# A nanobody against a Spo0A homolog from Faecalibacterium

The target, a stage 0 sporulation protein A homolog or one domain of it: MYRLIIADDEENIRNGMAHSLPWREWGYEVAALCASGQEVLDQMASCKPDVVLSDIRMPGMDGLELMQRLSRDYPQVKIVILSGYSDFKYLNMSIRSHVAEYLLKPTDIDDFEETFRRLKASMDHERLRRAQITESVLRHFHAWLSALLGGVATPEDTDRFLPMLTEAGIDLDNLQIAAFVLDGHGGDERSD

The starting nanobody: QVKLEESGGGLVQAGRSLRLSCAASEHDFSRYNIGWFRQAPGKERESVAVIFVKGGEISYADSVKGRFTISRDNAKKTLYLQMNSLKPEDTAVYYCAAARAPSIIFDSWGQGTQVTVSS

Predicted structure:
């Protein structure tokens, strides 16, 4: 289940989206309801959402400012913006590459379903690819560590391995944790 | 992704007209939001006119309202832009772009056609 925050300043709309749409059938759990961009930011650390669905017009911090803050501080979070026709041009000019989806209001259940099913498929593919890269990096780390312990590792092996760790987002301070995880995954061969 | 090919650009005197065409390769063409965008030298790409699938809504940039008319022929998989009363400020590369409804993120683009309006 991907975790979803819904932000809209109108309580009836916010609750309607949360309770009238079959989010669990689409692969999402509604983790929080927010009335403003600031409330979304306040919830980010505790909720750890995968997706934020936000109206663009909200008092205080609006959806455009929220999107800019989320893109900067939480680049892994997918952002879906609800926009009226009159707002389309502002969004198109300033945020083209930073949102996962724009939806035009009024948005019906079929539009939500198509959008969020497609978004889920995209996130599923991204998770699989990251897992494959991480697994490849960990296999090379195991091979390098085994070569080092056997006295056959070269400085060239180390130079080649360190950039791969950085690419996977693994730093050297966490090498003990990575080795522990690999040893603990002996049971993964059984898929149990 | 939809393959898009623009045509009809060229050099034209201010006050005159041009008609742009965009041919699409997608058999589901009617399911796409489609529109014209433009980019003048040194400026950001901007929307000119968009036809949305839902509701048949059409959005025009303020700078072209009353002068430009967008239309589509789903049977011919073609988008048109009639540009009347052209101004030197309309000089740009014009792009056809598509977004699979209900999305309005335009991720399919043509190569562009140059429109130059002389004063």
């Amino acid at each position: 289940m991907y975790r979803l925050i819904i932000a809209d300043d109108e309580e009836n709309i916010r609750n309607g989206m949360a309770h009238s749409l079959p989010w669990r059938e689409w692969g999402y759990e509604v983790a929080a309801l927010c009335a403003s961009g600031q409330e979304v930011l306040d919830q980010m650390a505790s909720c750890k959402p995968d997706v934020v669905l936000s109206d663009i017009r909200m008092p205080g911090m609006d959806g455009l400012e929220l999107m800019q803050r989320l893109s900067r501080d939480y680049p892994q979070v997918k952002i879906v913006i609800l926009s009226g026709y009159s707002d389309f041009k502002y969004l198109n000019m300033s945020i083209r590459s930073h949102v996962a989806e724009y939806l035009l209001k009024p948005t019906d259940i079929d539009d939500f379903e198509e959008t969020f099913r497609r978004l889920k498929a995209s996130m599923d593919h991204e998770r699989l690819r990251r897992a494959q890269i991480t697994e490849s990096v960990l296999r090379h780390f195991h091979a390098w560590l085994s070569a080092l312990l056997g006295g056959v590792a070269t400085p060239e092996d180390t130079d080649r391995f360190l950039p791969m760790l950085t690419e996977a987002g693994i730093d050297l301070d966490n090498l003990q944790i990575a080795a522990f995880v690999l040893d603990g995954h002996g049971g993964d061969e059984r898929s149990d | 992704q939809v393959k898009l090919e623009e045509s009809g650009g060229g050099l034209v005197q201010a006050g005159r007209s041009l008609r742009l065409s965009c041919a699409a390769s997608e058999h589901d063409f009617s399911r796409y939001n489609i529109g014209w965008f433009r980019q003048a030298p040194g400026k950001e790409r901007e929307s000119v006119a968009v036809i949305f699938v839902k509701g048949g809504e059409i959005s025009y940039a303020d700078s072209v309202k009353g002068r430009f008319t967008i239309s589509r022929d789903n049977a011919k998989k073609t988008l048109y832009l009639q540009m009347n009363s052209l101004k030197p400020e309309d000089t740009a590369v014009y792009y056809c772009a598509a977004a699979r409804a209900p999305s309005i993120i335009f991720d399919s683009w043509g190569q562009g056609t140059q429109v130059t309006v002389s004063s």

Residues are numbered sequentially along each chain, not by an antibody scheme. The site spans a target strand, E101 to L104, and the neighboring helices and loops. It offers aromatic surface at Y85, F88 and Y102 and negative charge at D108, D111 and E114. At the outset, the binder's CDR3 lies along the strand, while CDR2 reaches target Y85 and the two aspartates.

All structures here are models, so every effect on binding is computed rather than measured.

## The CDR2 and CDR3 surfaces

The first mutant combines F52→Y, S59→G and I105→L, and is predicted to strengthen binding. In CDR2, Y52 keeps the old ring's contacts with target Y85 and L104, and G59 grazes target F88, where serine had no lasting contact. In CDR3, L105 stays against target V99 and Y102 but trades E101 for S94. Binder I104 also gains target L103, and the framework's R45 gains a backbone hydrogen bond to target R96. The fit may be snugger, though no single mutation can be credited. This mutant becomes the current lead.

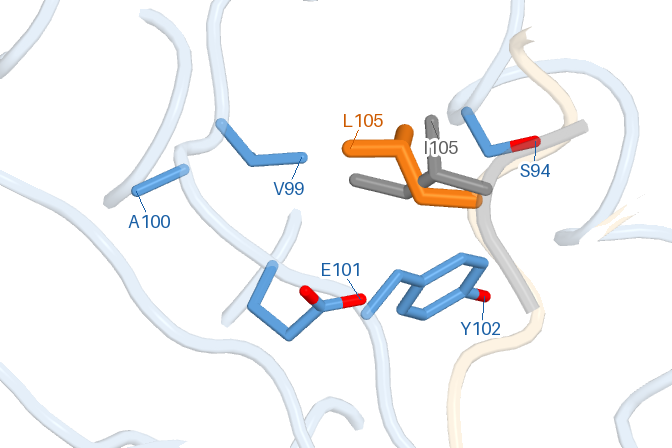
I105→L beside target S94, V99 and Y102, with the old side chain gray, the new one orange and target residues blue. Throughout, dashed lines are the polar contacts of just the one model drawn; the discussion ignores those that don't recur across predictions.

Adding E57→W, R100→Y and I104→P to it is predicted to weaken binding greatly. No reliable pose emerges. In the current lead, E57 touches target Y85, R100 has no stable partner, and I104 lies among target L91, Y102, L103 and L104, pairing backbone to backbone with Y102. Proline lacks an amide hydrogen and could disrupt that pairing, though the two new rings may also contribute.

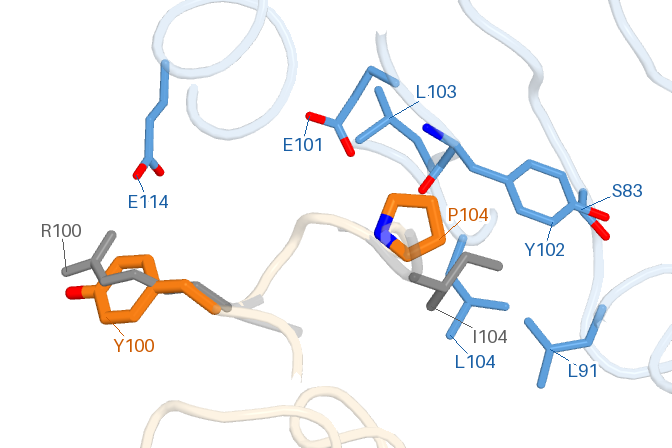
I104→P and R100→Y, laid onto the earlier pose, with target L91, Y102, L104 and E114.

With Y52→V, R100→K and L105→F, the design is far inferior by the score. Valine keeps target L104 but loses Y85, F105 loses target Y102, and K100 only brushes target R118, another positive residue. Binder I104 also lets go of target L103. Thinner nonpolar contact in both loops is a plausible cause.

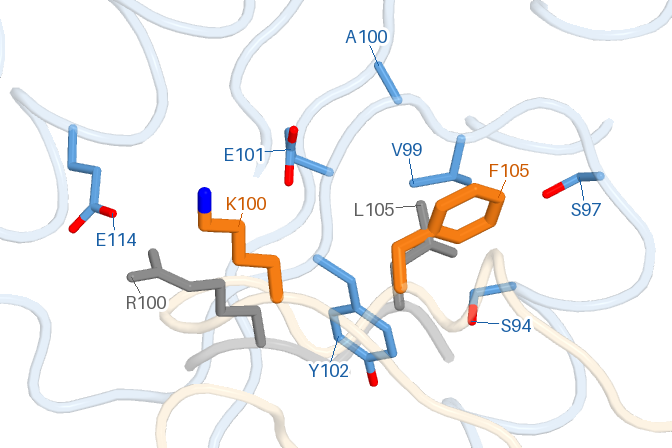
L105→F and R100→K with target S94, V99, Y102 and E114.

The combination of Y52→W, S103→N and F106→Y is also predicted to weaken binding sharply. The model cannot place this mutant with confidence. Each mutation enlarges an engaged residue: Y52 on target Y85 and L104, S103 hydrogen-bonded to target E101, and F106 against target L91. Crowding is possible, but its source is unresolved.

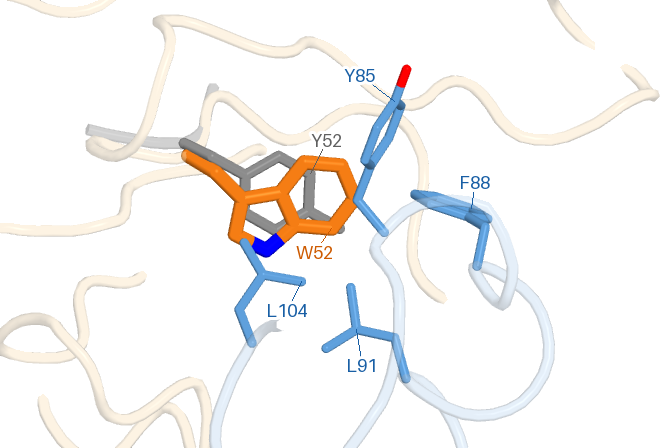
Y52→W with target Y85, F88 and L104.

## The strand edge and the loops around it

On its own, I104→F is inferior by the score. Phenylalanine preserves the backbone bond to target Y102 and the contacts with L91, Y102 and L104, but loses L103. In this setting, the flat ring may fit less well than the branched chain.

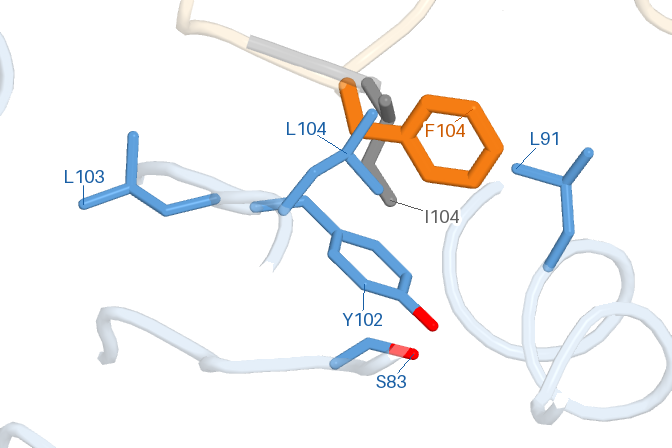
I104→F with target L91, Y102, L103 and L104.

I34→V, in CDR1, leaves predicted binding essentially unchanged. Neither residue makes lasting contact with the target, so removing one carbon here probably matters little. The current lead keeps I34.

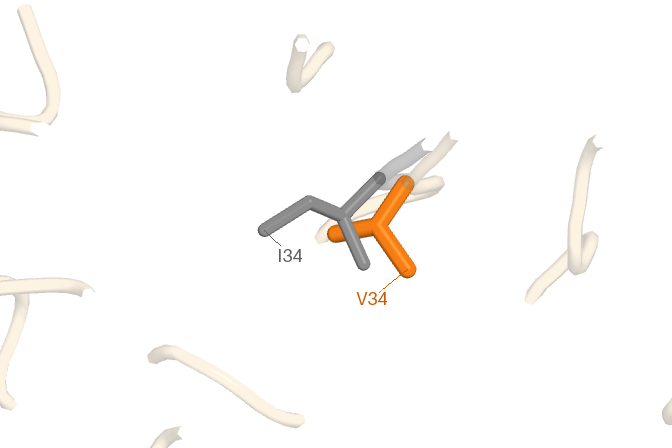
I34→V, with no target residue close enough to be drawn.

P102→N is predicted to weaken binding. Proline rests against target L103 and D111; asparagine keeps D111 and adds a backbone hydrogen bond to target L104. Elsewhere, binder K54 loses its backbone bond to target Y85, I104 loses target L103, and L105 loses target Y102. Binder R100 gains a salt bridge to target E101 but comes near the like-charged R118. Proline's rigidity may organize CDR3 in a way that the new bonds cannot replace.

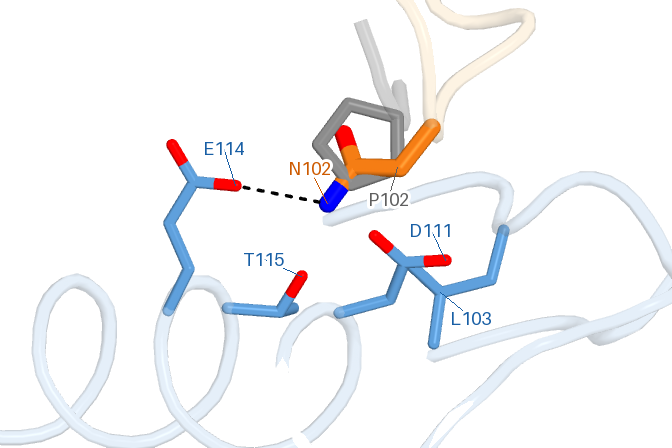
P102→N with target L103, D111, E114 and T115.

A mutant carrying V53→A, A101→N and I104→F is superior by the score. Position 53 makes no persistent contact before or after, while N101 forms a hydrogen bond to target D111 that alanine's methyl group could not. F104 retains the backbone pairing and touches target Y102, L103 and L104, leaving L91.

The pose shifts. Binder S47 now hydrogen-bonds to target Y85, V50 rests against that ring, and Y52 bonds to the backbone of target K105. The framework's F37, E44 and R45 give up contacts with target I95 and R96. Because I104→F alone was unfavorable, the gain appears to need one or both companion mutations. All three pass into the current lead.

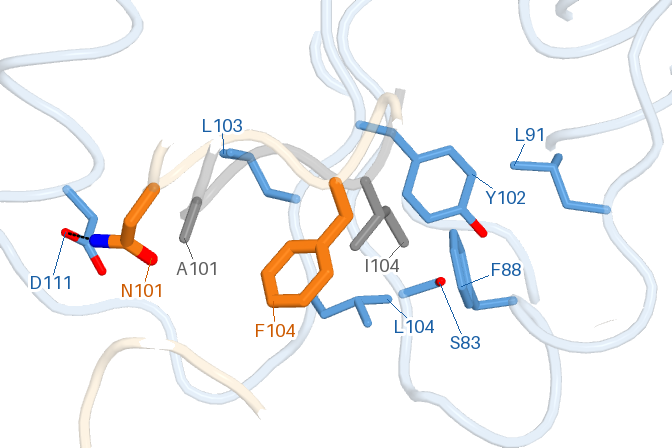
I104→F and A101→N with target Y102, L103, L104 and D111.

R100→K, F104→I and L105→E together are predicted to weaken binding substantially. K100 loses arginine's salt bridge to target E114, along with its closeness to R118. I104 keeps the backbone bond but exchanges target L104 for L91. Where leucine lay against target R96, V99, E101 and Y102, glutamate merely skims S94, S97 and Y102, and its charge probably suits this partly nonpolar patch poorly. The binder moves, regaining framework contact with target R96 while losing the newly acquired contacts of S47, V50 and Y52. The current lead stands.

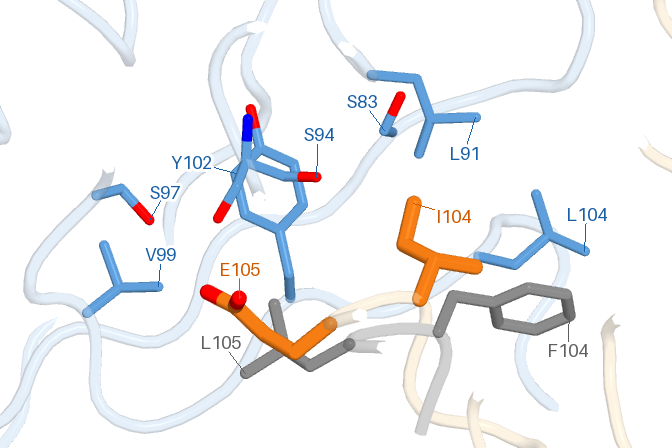
F104→I and L105→E with target L91, S94, S97, V99 and Y102.

## The acidic patch and the loop at target P106

Predicted binding weakens markedly with Y52→F, K54→Y and L105→V. No dependable pose is found, so only the old contacts offer clues. Phenylalanine lacks the hydroxyl that presumably bonds to target K105, tyrosine cannot replace K54's salt bridges to target D108 and D111, and valine has less reach toward target V99 and Y102. Any of these could matter.

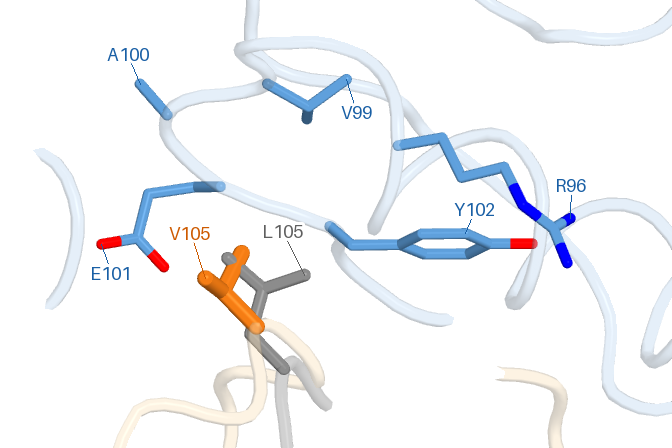
L105→V with target R96, V99, E101 and Y102.

The single mutation E57→M is far inferior by the score. Glutamate lies against target P106, whereas methionine settles on target Y85. The pose shifts, and the framework again meets target R96. Binder S47 and V50 lose target Y85, and Y52 loses its bond to target K105. The nonpolar chain may favor a local contact at the expense of the wider arrangement.

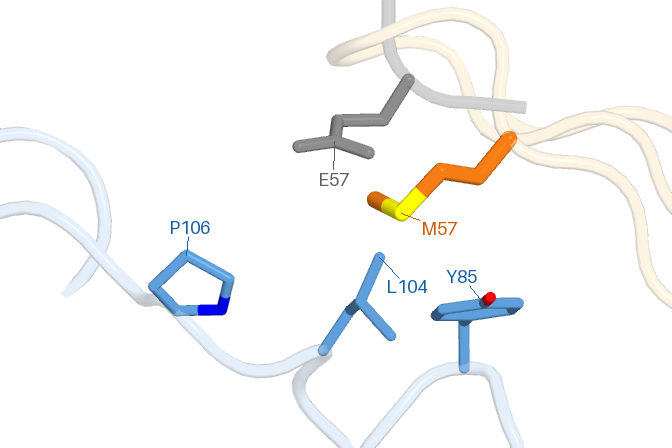
E57→M with target Y85, L104 and P106.

Combining K54→L, R100→K and F106→L is predicted to weaken binding severely. The mutant's placement is uncertain. Leucine at 54 removes the charge that paired with target D108 and D111, lysine alters the partner of target E114, and leucine at 106 removes a ring from target F88. Lost charge complementarity is a reasonable suspect, though it is not isolated.

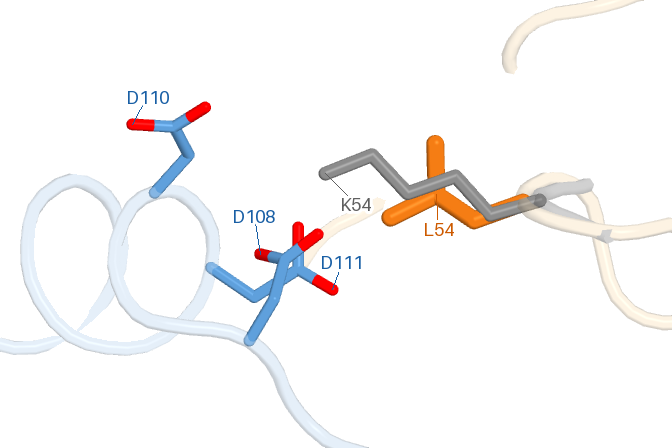
K54→L, laid onto the earlier pose, with target D108, D110 and D111.

E57→K, F104→W and F106→R yield a design that is far inferior by the score. Again the model finds no trustworthy pose. The mutations reverse the charge beside target P106, enlarge the ring along the target strand, and put a charged group where phenylalanine met target F88. Bulk or misplaced charge could each be responsible.

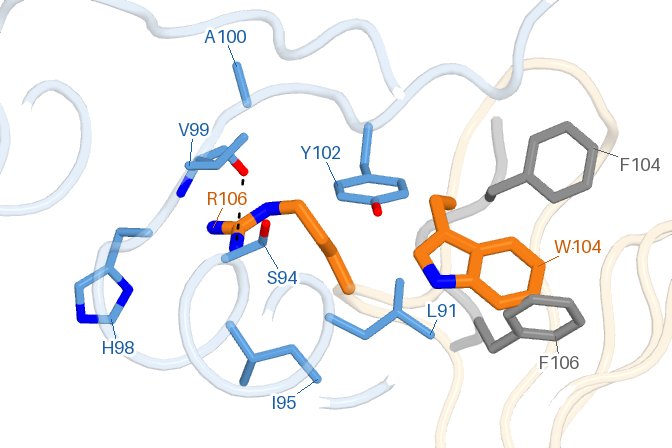
F104→W and F106→R with target L91, I95, V99 and Y102.

E57→N is predicted to strengthen binding. Asparagine touches target P106 just as glutamate did, so the contacts do not explain the gain. Losing the charge seems insufficient, since methionine is also neutral; a shorter, still polar side chain may suit this spot. The current lead takes on N57.

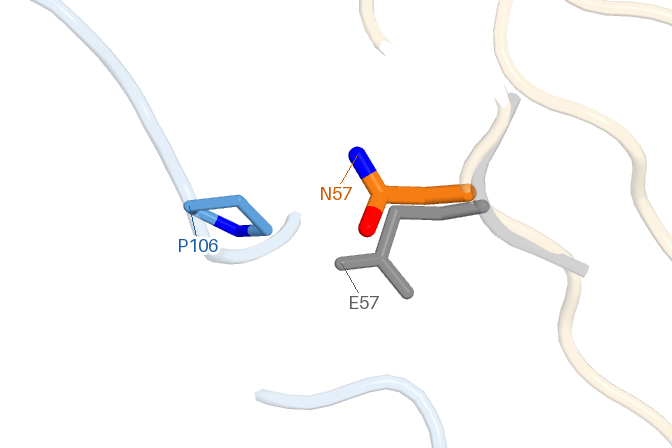
E57→N beside target P106.

Y52→M is predicted to weaken binding by a wide margin. Methionine keeps target L104 and reaches Y85, but the hydrogen bond to the backbone of target K105 disappears. As the pose shifts, binder F37 loses target F88, and S47 loses target Y85 and K89. New contacts from V50 to target F88 and from R100 to target E114 evidently do not compensate. Tyrosine's ring and hydroxyl may together hold CDR2 in position.

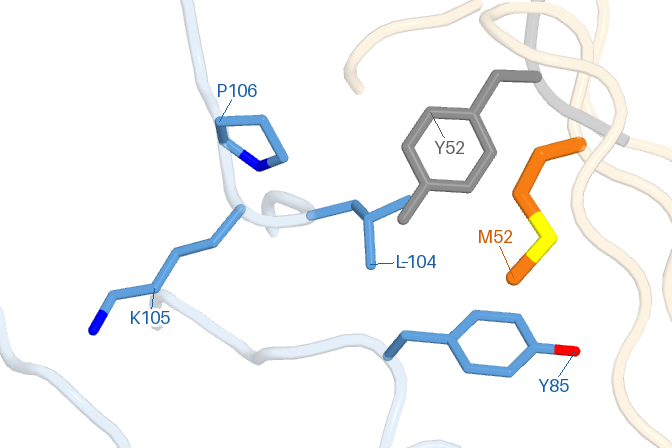
Y52→M with target Y85, L104, K105 and P106.

## The whole interface

The best design overall carries F52→Y, V53→A, E57→N, S59→G, A101→N, I104→F and I105→L. It is far superior to the start by the score, and its interface is modeled with confidence.

Its sequence: QVKLEESGGGLVQAGRSLRLSCAASEHDFSRYNIGWFRQAPGKERESVAVIYAKGGNIGYADSVKGRFTISRDNAKKTLYLQMNSLKPEDTAVYYCAAARNPSFLFDSWGQGTQVTVSS

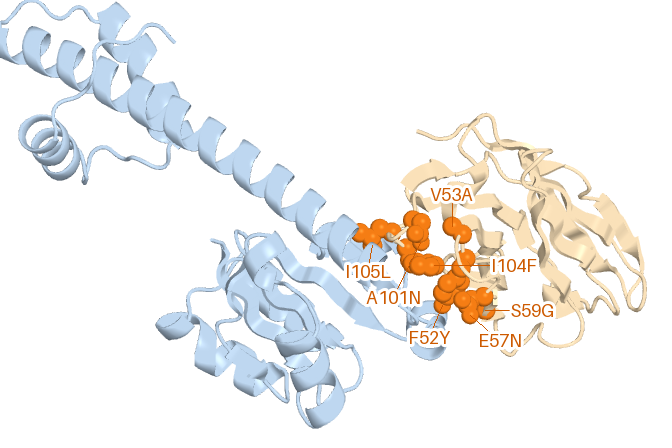
The final complex, with the target pale blue, the binder pale orange and side chains that differ from the start as orange spheres.

Along the target strand, the predictions favor a CDR3 with proline at 102, a small hydrogen-bonding residue at 103 for target E101, and leucine at 105 beside target V99 and Y102. Position 104 pairs with the backbone of target Y102 and carries a nonpolar side chain, with phenylalanine favored only alongside A53 and N101.

At the acidic patch, the favored design offers K54 to target D108 and D111, N101 to D111, and R31 to E114. Near target K105 and P106, the predictions prefer tyrosine at 52 and asparagine at 57. Binder F37 and F106 cover target F88, S47 and V50 hold target Y85, D62 pairs with target K89, and W109 meets target M93.

The predictions argue most directly against methionine at 52 or 57 and asparagine at 102. With less certainty, because these changes came in combinations, they also discourage removing the positive charge at 54, placing proline or tryptophan at 104, and putting charge at 105 or 106.